User: What chemical problem does this site on a Burkholderiales N-acetylglutamate synthase-related acetyltransferase pose for an antibody Fv?

The target: MTELNMLVRKIFPEELAWANEQYSEINFKLSTESDLIAIAEINGVKAGLGRLCAVDNKAGELGGMFVLPDFRGHAIAANIVDFLLKNSNYSTLYCLAFAHLEVFYKRFGFLPVDETKSVPKEVTDKFLWCRDTYDSSVLLMCREEFFTD

The starting Fv: VH: DVQLQESGPSLVKPSQTLSLTCSVTGDSITSQQWSWIRKFPGNRLEYMGYVLRRGHTEYNPSLKSRISITRDTSKNQYYLDLNSVTTEDTATYYCANLLYGYWGQGTLVTVSA VL: DIVLTQSPATLSVTPGNSVSLSCRASQSVDAMLHWYQQKSHESPRLLIKFASTLESGIPSRFSGSGSGTDFTLSINSVETEDFGMYFCQQLNSDPETFGGGTKLEIK

This is the structural model for those sequences.
Amino acid sequence: MTELNMLVRKIFPEELAWANEQYSEINFKLSTESDLIAIAEINGVKAGLGRLCAVDNKAGELGGMFVLPDFRGHAIAANIVDFLLKNSNYSTLYCLAFAHLEVFYKRFGFLPVDETKSVPKEVTDKFLWCRDTYDSSVLLMCREEFFTD
Amino acid sequence: DVQLQESGPSLVKPSQTLSLTCSVTGDSITSQQWSWIRKFPGNRLEYMGYVLRRGHTEYNPSLKSRISITRDTSKNQYYLDLNSVTTEDTATYYCANLLYGYWGQGTLVTVSA
Amino acid sequence: DIVLTQSPATLSVTPGNSVSLSCRASQSVDAMLHWYQQKSHESPRLLIKFASTLESGIPSRFSGSGSGTDFTLSINSVETEDFGMYFCQQLNSDPETFGGGTKLEIK
Repeated sequence: MTELNMLVRKIFPEELAWANEQYSEINFKLSTESDLIAIAEINGVKAGLGRLCAVDNKAGELGGMFVLPDFRGHAIAANIVDFLLKNSNYSTLYCLAFAHLEVFYKRFGFLPVDETKSVPKEVTDKFLWCRDTYDSSVLLMCREEFFTD
Repeated sequence: DVQLQESGPSLVKPSQTLSLTCSVTGDSITSQQWSWIRKFPGNRLEYMGYVLRRGHTEYNPSLKSRISITRDTSKNQYYLDLNSVTTEDTATYYCANLLYGYWGQGTLVTVSA
Repeated sequence: DIVLTQSPATLSVTPGNSVSLSCRASQSVDAMLHWYQQKSHESPRLLIKFASTLESGIPSRFSGSGSGTDFTLSINSVETEDFGMYFCQQLNSDPETFGGGTKLEIK
């Protein structure tokens, strides 16, 4: 019997280069020190990544989700999302998700964007780029920590 | 610590509406999504529906003509109404958060003439 | 609806022995599967979240494995407090569904 010991944590500053090597290999935008980057480890071995990137002072984007091939089937993505949500200080989070992941993100409080809601231009521009770039359907989803009633 | 507590009648007559309340403490009802689940005699569990963080509801298709889930954010409570009950609705009813596995104690509701 | 089939329906074990409980999904649920224990007259207790992550406060003799359609809950060296019902829950697809349960009882 083999026990799996998963740890999800913020990357150390010296790990940014490694994270960006992974992102570069899958054609994701590179991160900077201002991003909150989570790394998942299985028994001390790096297994996955995810991040929160600032959109503005109140909004962030949850994305950069990547699970290394050898570690699929260990719930890496779910544990990273849980970590990022618990460590977020944003009042609004956006994510750009392939349509088959809609229910996954819905479990974490994301819903497709309400057409009455103003979406920051940076997010809208990325959504259009993703839609034009990928063959698969892409959804813009939003999670609010606080409601403006 | 998040805690959930069901309340309501333990006996309901056939054709009536079963109405239950879930009181939530330790978290705001608007910060998570919250579900109703029931356990039949013989230990079969059935997801009934949930209310989302913004108040929208989703229901199990098997129940959607009879079920209503509502909430009162000022009381930090959410509610189950199940219409037109029969003896087959006899079960222990739970409120729960299924993502994080928080469950109330459960309340047995018997539907009997 | 995704059907979760648990086997065996009943498992008799002598305390100190190890057991494995199976949950099979009718289609992939990725790793979005929880395992619960429920003893008589108690609420369900989360043991394993997301197929393999041990919930805080749960003894390390419990472990979960699998992804996709085939999942296993393992209990090393069963203790007398472990007897009761065990069931799985998928949260990958709407509606969420539960397995029929495995009763763990003393042999």

Expert: It mixes charge with grease. Lys106 and Arg107 share a helix with Phe104 and Phe108, while nearby Arg143 and Glu144 set opposite charges side by side. The structures and binding outcomes here are all computed, not measured. Binder residues are marked HC (heavy chain) or LC (light chain); unmarked ones are the target's. Numbering is sequential along each chain.

User: Categorise the first round, HC Y50V with LC L91Y.

Expert: Strongly affinity-reducing, by prediction. HC Tyr50 hydrogen-bonds to Lys106, which valine cannot do, and LC Leu91 lies against Arg107, where tyrosine may be too bulky. The variant has no reliable pose, so either could be responsible.

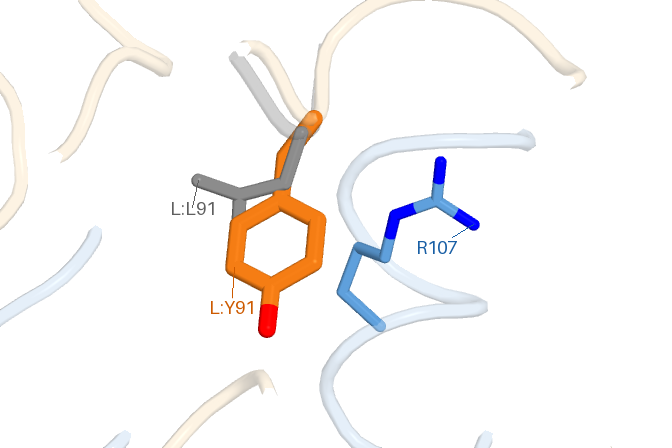
LC L91Y beside Arg107, with the old side chain gray, the new one orange and target residues blue. In every panel, a dashed line is a polar contact in that particular model; the text counts only contacts that most of the models share.

User: Would swapping the running best for LC S93F with LC D94Y improve our hit?

Expert: No, a large predicted setback, with no dependable placement. In CDR-L3, the LC Ser93 backbone bonds to Arg107, and LC Asp94 salt-bridges Lys106 and Arg107. Two rings add bulk and remove a countercharge, probably a poor trade.

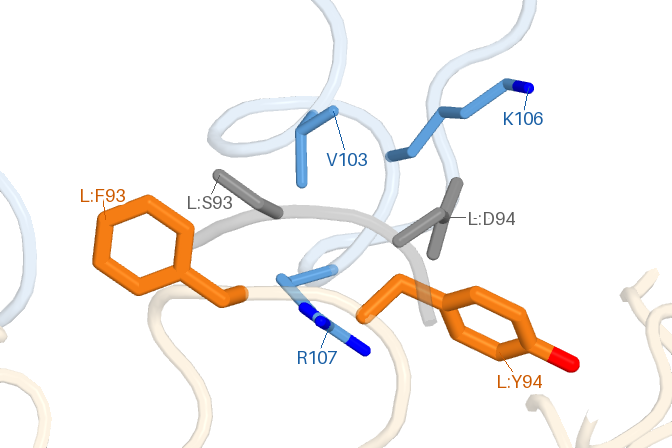
LC S93F and LC D94Y near Val103, Lys106 and Arg107.

User: Which direction does affinity move with HC T30S and HC R53Y?

Expert: Upward in the prediction, making this the running best. HC Arg53 sits close to the like-charged Arg143. Tyrosine removes that likely repulsion, packs against Leu111, Arg143 and Glu144, and bonds to the Cys142 backbone. HC Ser30 only grazes Phe147, where threonine packs, so the tyrosine looks the likelier contributor.

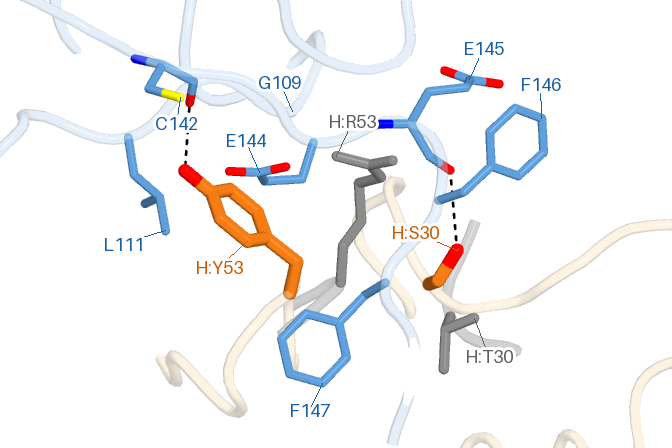
HC R53Y and HC T30S among Leu111, Cys142, Glu144 and Phe147.

User: Should I prioritize LC F50S with LC T53A?

Expert: No, predicted binding falls sharply. In CDR-L2, LC Phe50 covers Ala75, Ala78 and Phe108, and LC Thr53 bonds to Asn79. Shrinking both presumably sacrifices that cover and bond, though the pose is too uncertain to check.

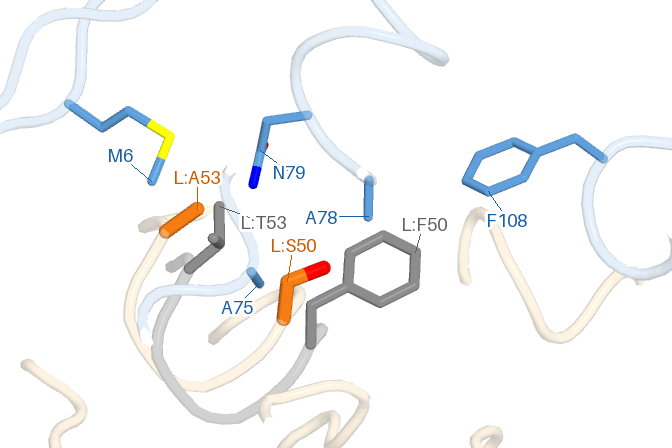
LC F50S and LC T53A facing Ala75, Ala78, Asn79 and Phe108.

User: How would you categorise HC Y50F with LC M32K?

Expert: As heavily affinity-reducing in the model, which finds no convincing complex. HC Tyr50 now only brushes Lys106 and Arg107, so its hydroxyl seems a small loss. More suspect is replacing LC Met32, which rests on Phe104, with a positive charge near Arg107.

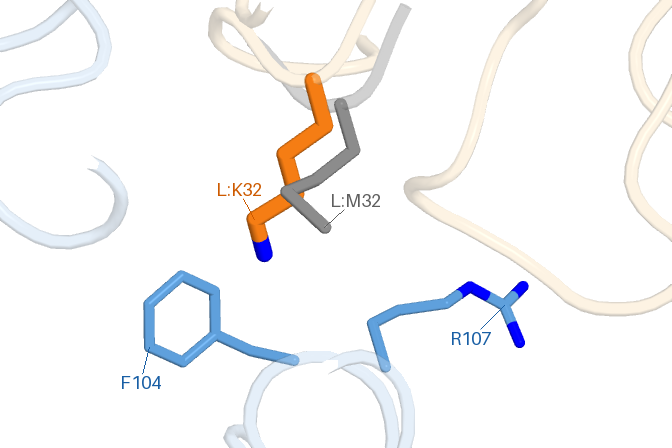
LC M32K beside Phe104 and Arg107.

User: Would HC Y50H with HC L52I improve on the running best?

Expert: No, a predicted setback. HC His50 makes no steady contact, while HC Ile52 keeps leucine's packing on Gly109 and Leu111. HC Gln33 loses its bond to the Lys106 backbone, which may matter, but the contacts explain little.

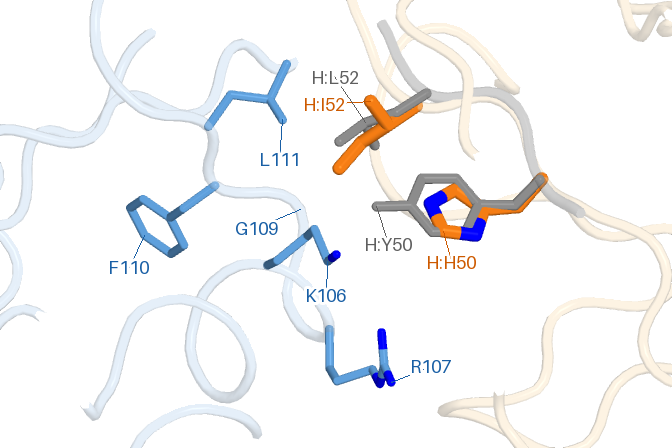
HC Y50H and HC L52I near Lys106, Arg107, Gly109 and Leu111.

User: Where does affinity go with HC Y53R and LC F50Y?

Expert: Steeply downward, as modelled. LC Tyr50 keeps its packing and adds a bond to Asp82. HC Arg53, however, gives up the Leu111 and Cys142 contacts and again puts positive charge beside Arg143, the more plausible cause.

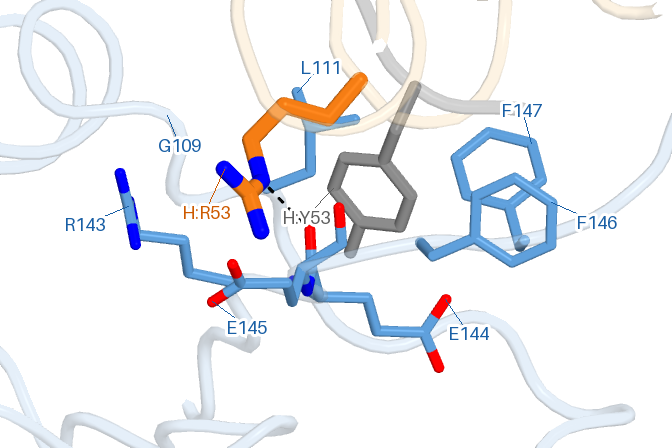
HC Y53R near Leu111, Arg143 and Glu144.

User: Is HC H56Y with LC N92H worth prioritizing?

Expert: Yes, predicted binding rises, and this becomes the running best. HC Tyr56 keeps histidine's contact with Leu111 and reaches far enough to hydrogen-bond Lys106, although HC Glu58 loses its salt bridge there. LC position 92 merely skims Val103 and Arg107 either way, which suggests the tyrosine matters more.

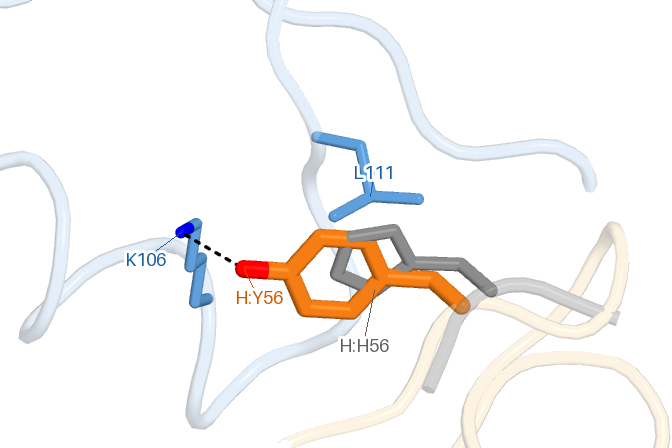
HC H56Y beside Lys106 and Leu111.

User: Categorise HC S30Y with HC Y53S.

Expert: About affinity-neutral in the prediction, so the running best stays. HC Ser53 gives up the ring's broad packing and its Cys142 bond. HC Tyr30 trades serine's bond to the Glu145 backbone for one to Glu144, and packs along Glu144, Glu145 and Phe146. One ring may compensate for the other.

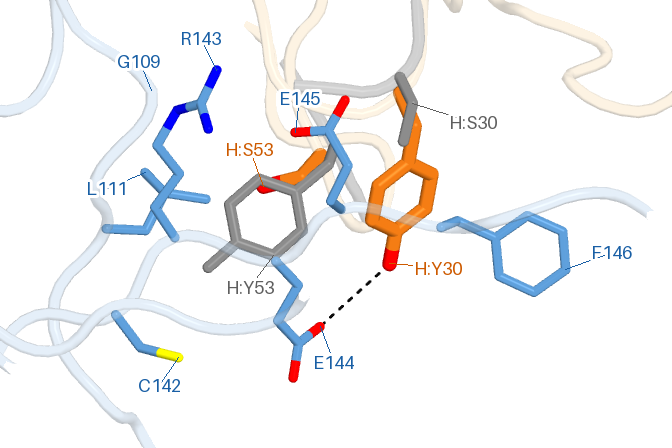
HC S30Y and HC Y53S around Leu111, Cys142 and Glu144 to Phe146.

User: Would switching to HC R54Q with LC M32A improve our hit?

Expert: No, a major setback is expected, and the placement is unreliable. Glutamine cannot reproduce HC Arg54's salt bridges to Asp114 and Glu144, and alanine is probably too short to replace LC Met32 against Phe104. Either loss could suffice.

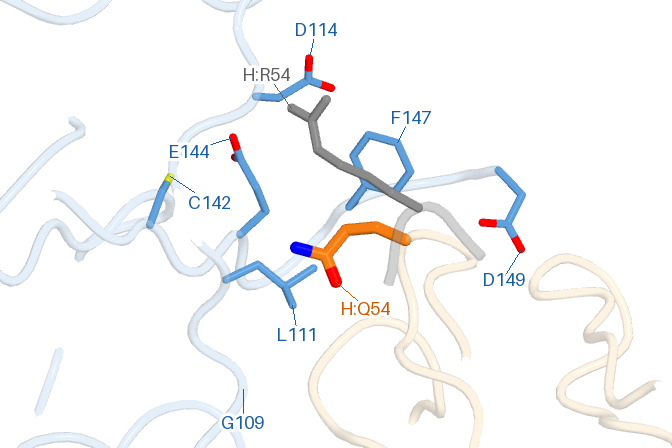
HC R54Q near Asp114, Glu144 and Phe147, with the variant laid onto the earlier pose.

User: Which way does affinity move with HC S30T and HC Y53Q?

Expert: Downward, by prediction. HC Thr30 touches Phe147 but drops serine's Glu145 backbone bond and Phe146 packing. HC Gln53 only grazes the surface the ring covers. With no new ring to compensate, this edge apparently loosens.

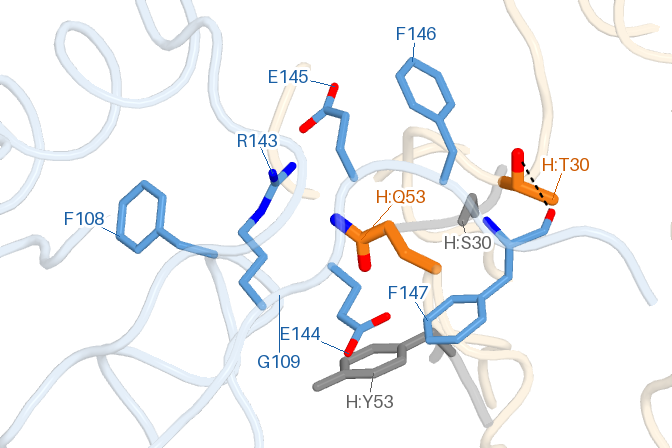
HC S30T and HC Y53Q along Arg143 to Phe147.

User: Should HC S31K with LC D94W be a priority?

Expert: No, modelled binding drops steeply and no trustworthy pose emerges. HC Ser31 bonds to Arg143 and Glu145, so lysine there could crowd and repel Arg143. Tryptophan also removes LC Asp94's charge pairing with Arg107.

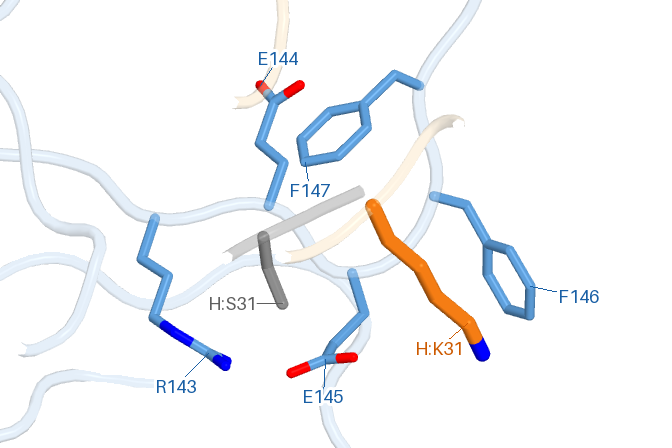
HC S31K near Arg143, Glu144 and Glu145.

User: What category fits LC T53I with LC E96L?

Expert: Affinity-enhancing, as predicted, and it is the new running best. LC Thr53 by now scarcely reaches Asn79, whereas isoleucine finds a nonpolar partner in Met6. LC Leu96 loses glutamate's salt bridge to Arg107 but still packs against it. With LC Asp94 supplying a countercharge, a second acid may be dispensable, though the two effects cannot be separated.

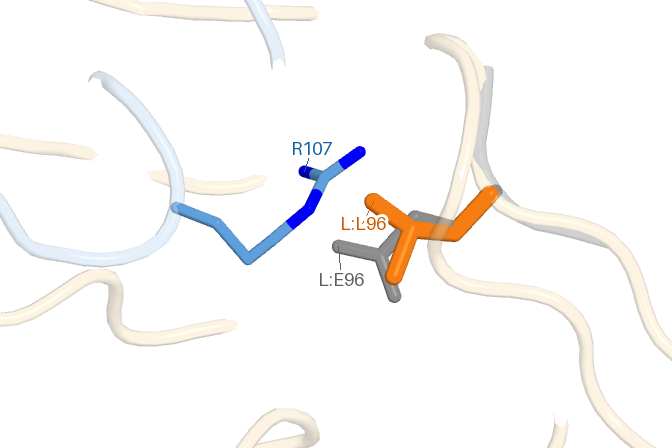
LC E96L against Arg107.

User: Would HC S30T with HC Y53R be an improvement on that?

Expert: No, a large computed setback, and the pose shifts. HC Thr30 loses serine's backbone bonds to Glu145 and Phe147. HC Arg53 gains a salt bridge to Glu145 but leaves Leu111 and Cys142 and again sits beside Arg143. Reversing the earlier gain supports the value of serine and tyrosine as a pair.

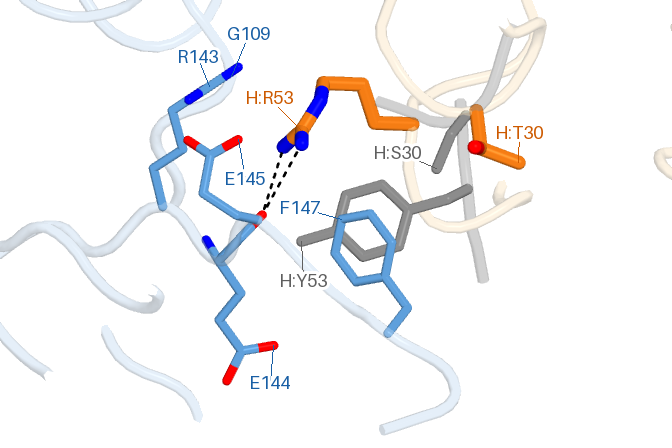
HC S30T and HC Y53R near Arg143, Glu145 and Phe147, with the old binder laid onto the new pose.

User: In which direction do HC L52F and LC H92Y take affinity?

Expert: Downward in the model. HC Phe52 keeps Gly109 and Leu111 and adds Lys106, but HC Tyr56 loses its Lys106 bond and HC Tyr53 its Glu144 packing. The larger ring may disturb its neighbours. LC position 92 stays marginal.

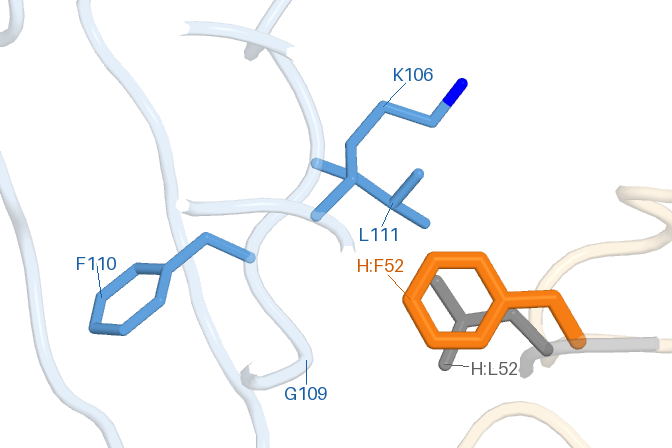
HC L52F among Lys106, Gly109 and Leu111.

User: Should I prioritize HC L52I with LC D94N?

Expert: No, expected binding falls a long way, with no credible pose. Isoleucine preserved the Gly109 and Leu111 contacts earlier, so suspicion falls on LC Asn94, which keeps aspartate's shape but cannot salt-bridge Arg107. That remains an inference.

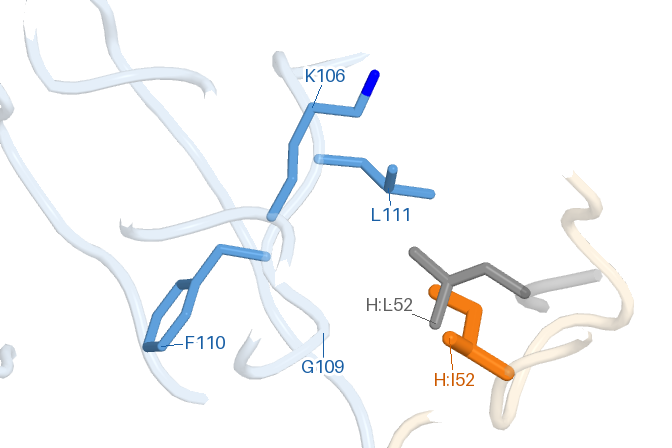
HC L52I near Gly109 and Leu111.

User: Which design is best overall, and what does this target want?

Expert: The one carrying HC T30S, R53Y and H56Y with LC N92H, T53I and E96L. It is predicted to bind far better than the start, with a confidently modelled interface.

Its sequence: VH: DVQLQESGPSLVKPSQTLSLTCSVTGDSISSQQWSWIRKFPGNRLEYMGYVLYRGYTEYNPSLKSRISITRDTSKNQYYLDLNSVTTEDTATYYCANLLYGYWGQGTLVTVSA VL: DIVLTQSPATLSVTPGNSVSLSCRASQSVDAMLHWYQQKSHESPRLLIKFASILESGIPSRFSGSGSGTDFTLSINSVETEDFGMYFCQQLHSDPLTFGGGTKLEIK

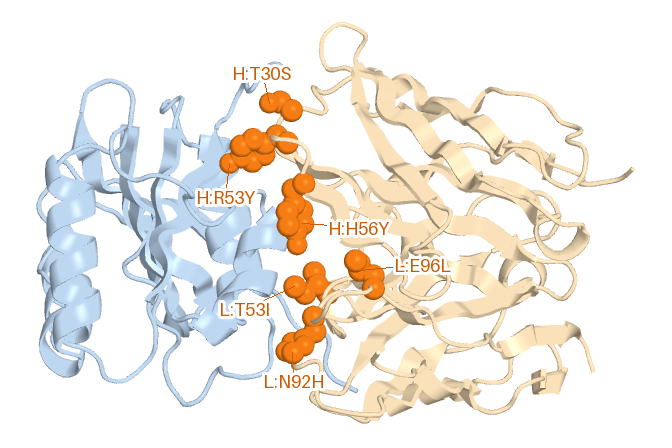
The final complex, with the target pale blue, the binder pale orange and side chains changed from the start as orange spheres.

The predictions favor enclosing Arg107 with an acid at LC Asp94, hydrogen bonds from HC Gln33 and the LC Leu91 backbone, and leucines at LC 91, LC 96 and HC 99. They favor nonpolar cover nearby: LC Met32 on Phe104, LC Phe50 on Ala75 and Ala78, and LC Ile53 on Met6. HC Tyr100 bonds to Asp82 but goes untested.

Around Leu111, they favor a modest aliphatic side chain at HC Leu52, with HC Tyr56 bonding to Lys106 and HC Tyr53 spreading over Arg143 to Phe147. Serines at HC 30 and 31 suit that edge, though tyrosine at HC 30 with serine at HC 53 does about as well.

They disfavor positive charge beside Arg143, losing LC Asp94, replacing LC Met32, shrinking LC Phe50 and enlarging HC Leu52. Variants replacing HC Tyr50 or HC Arg54 also fare poorly. Every round pairs two mutations, so each single-position preference is an inference.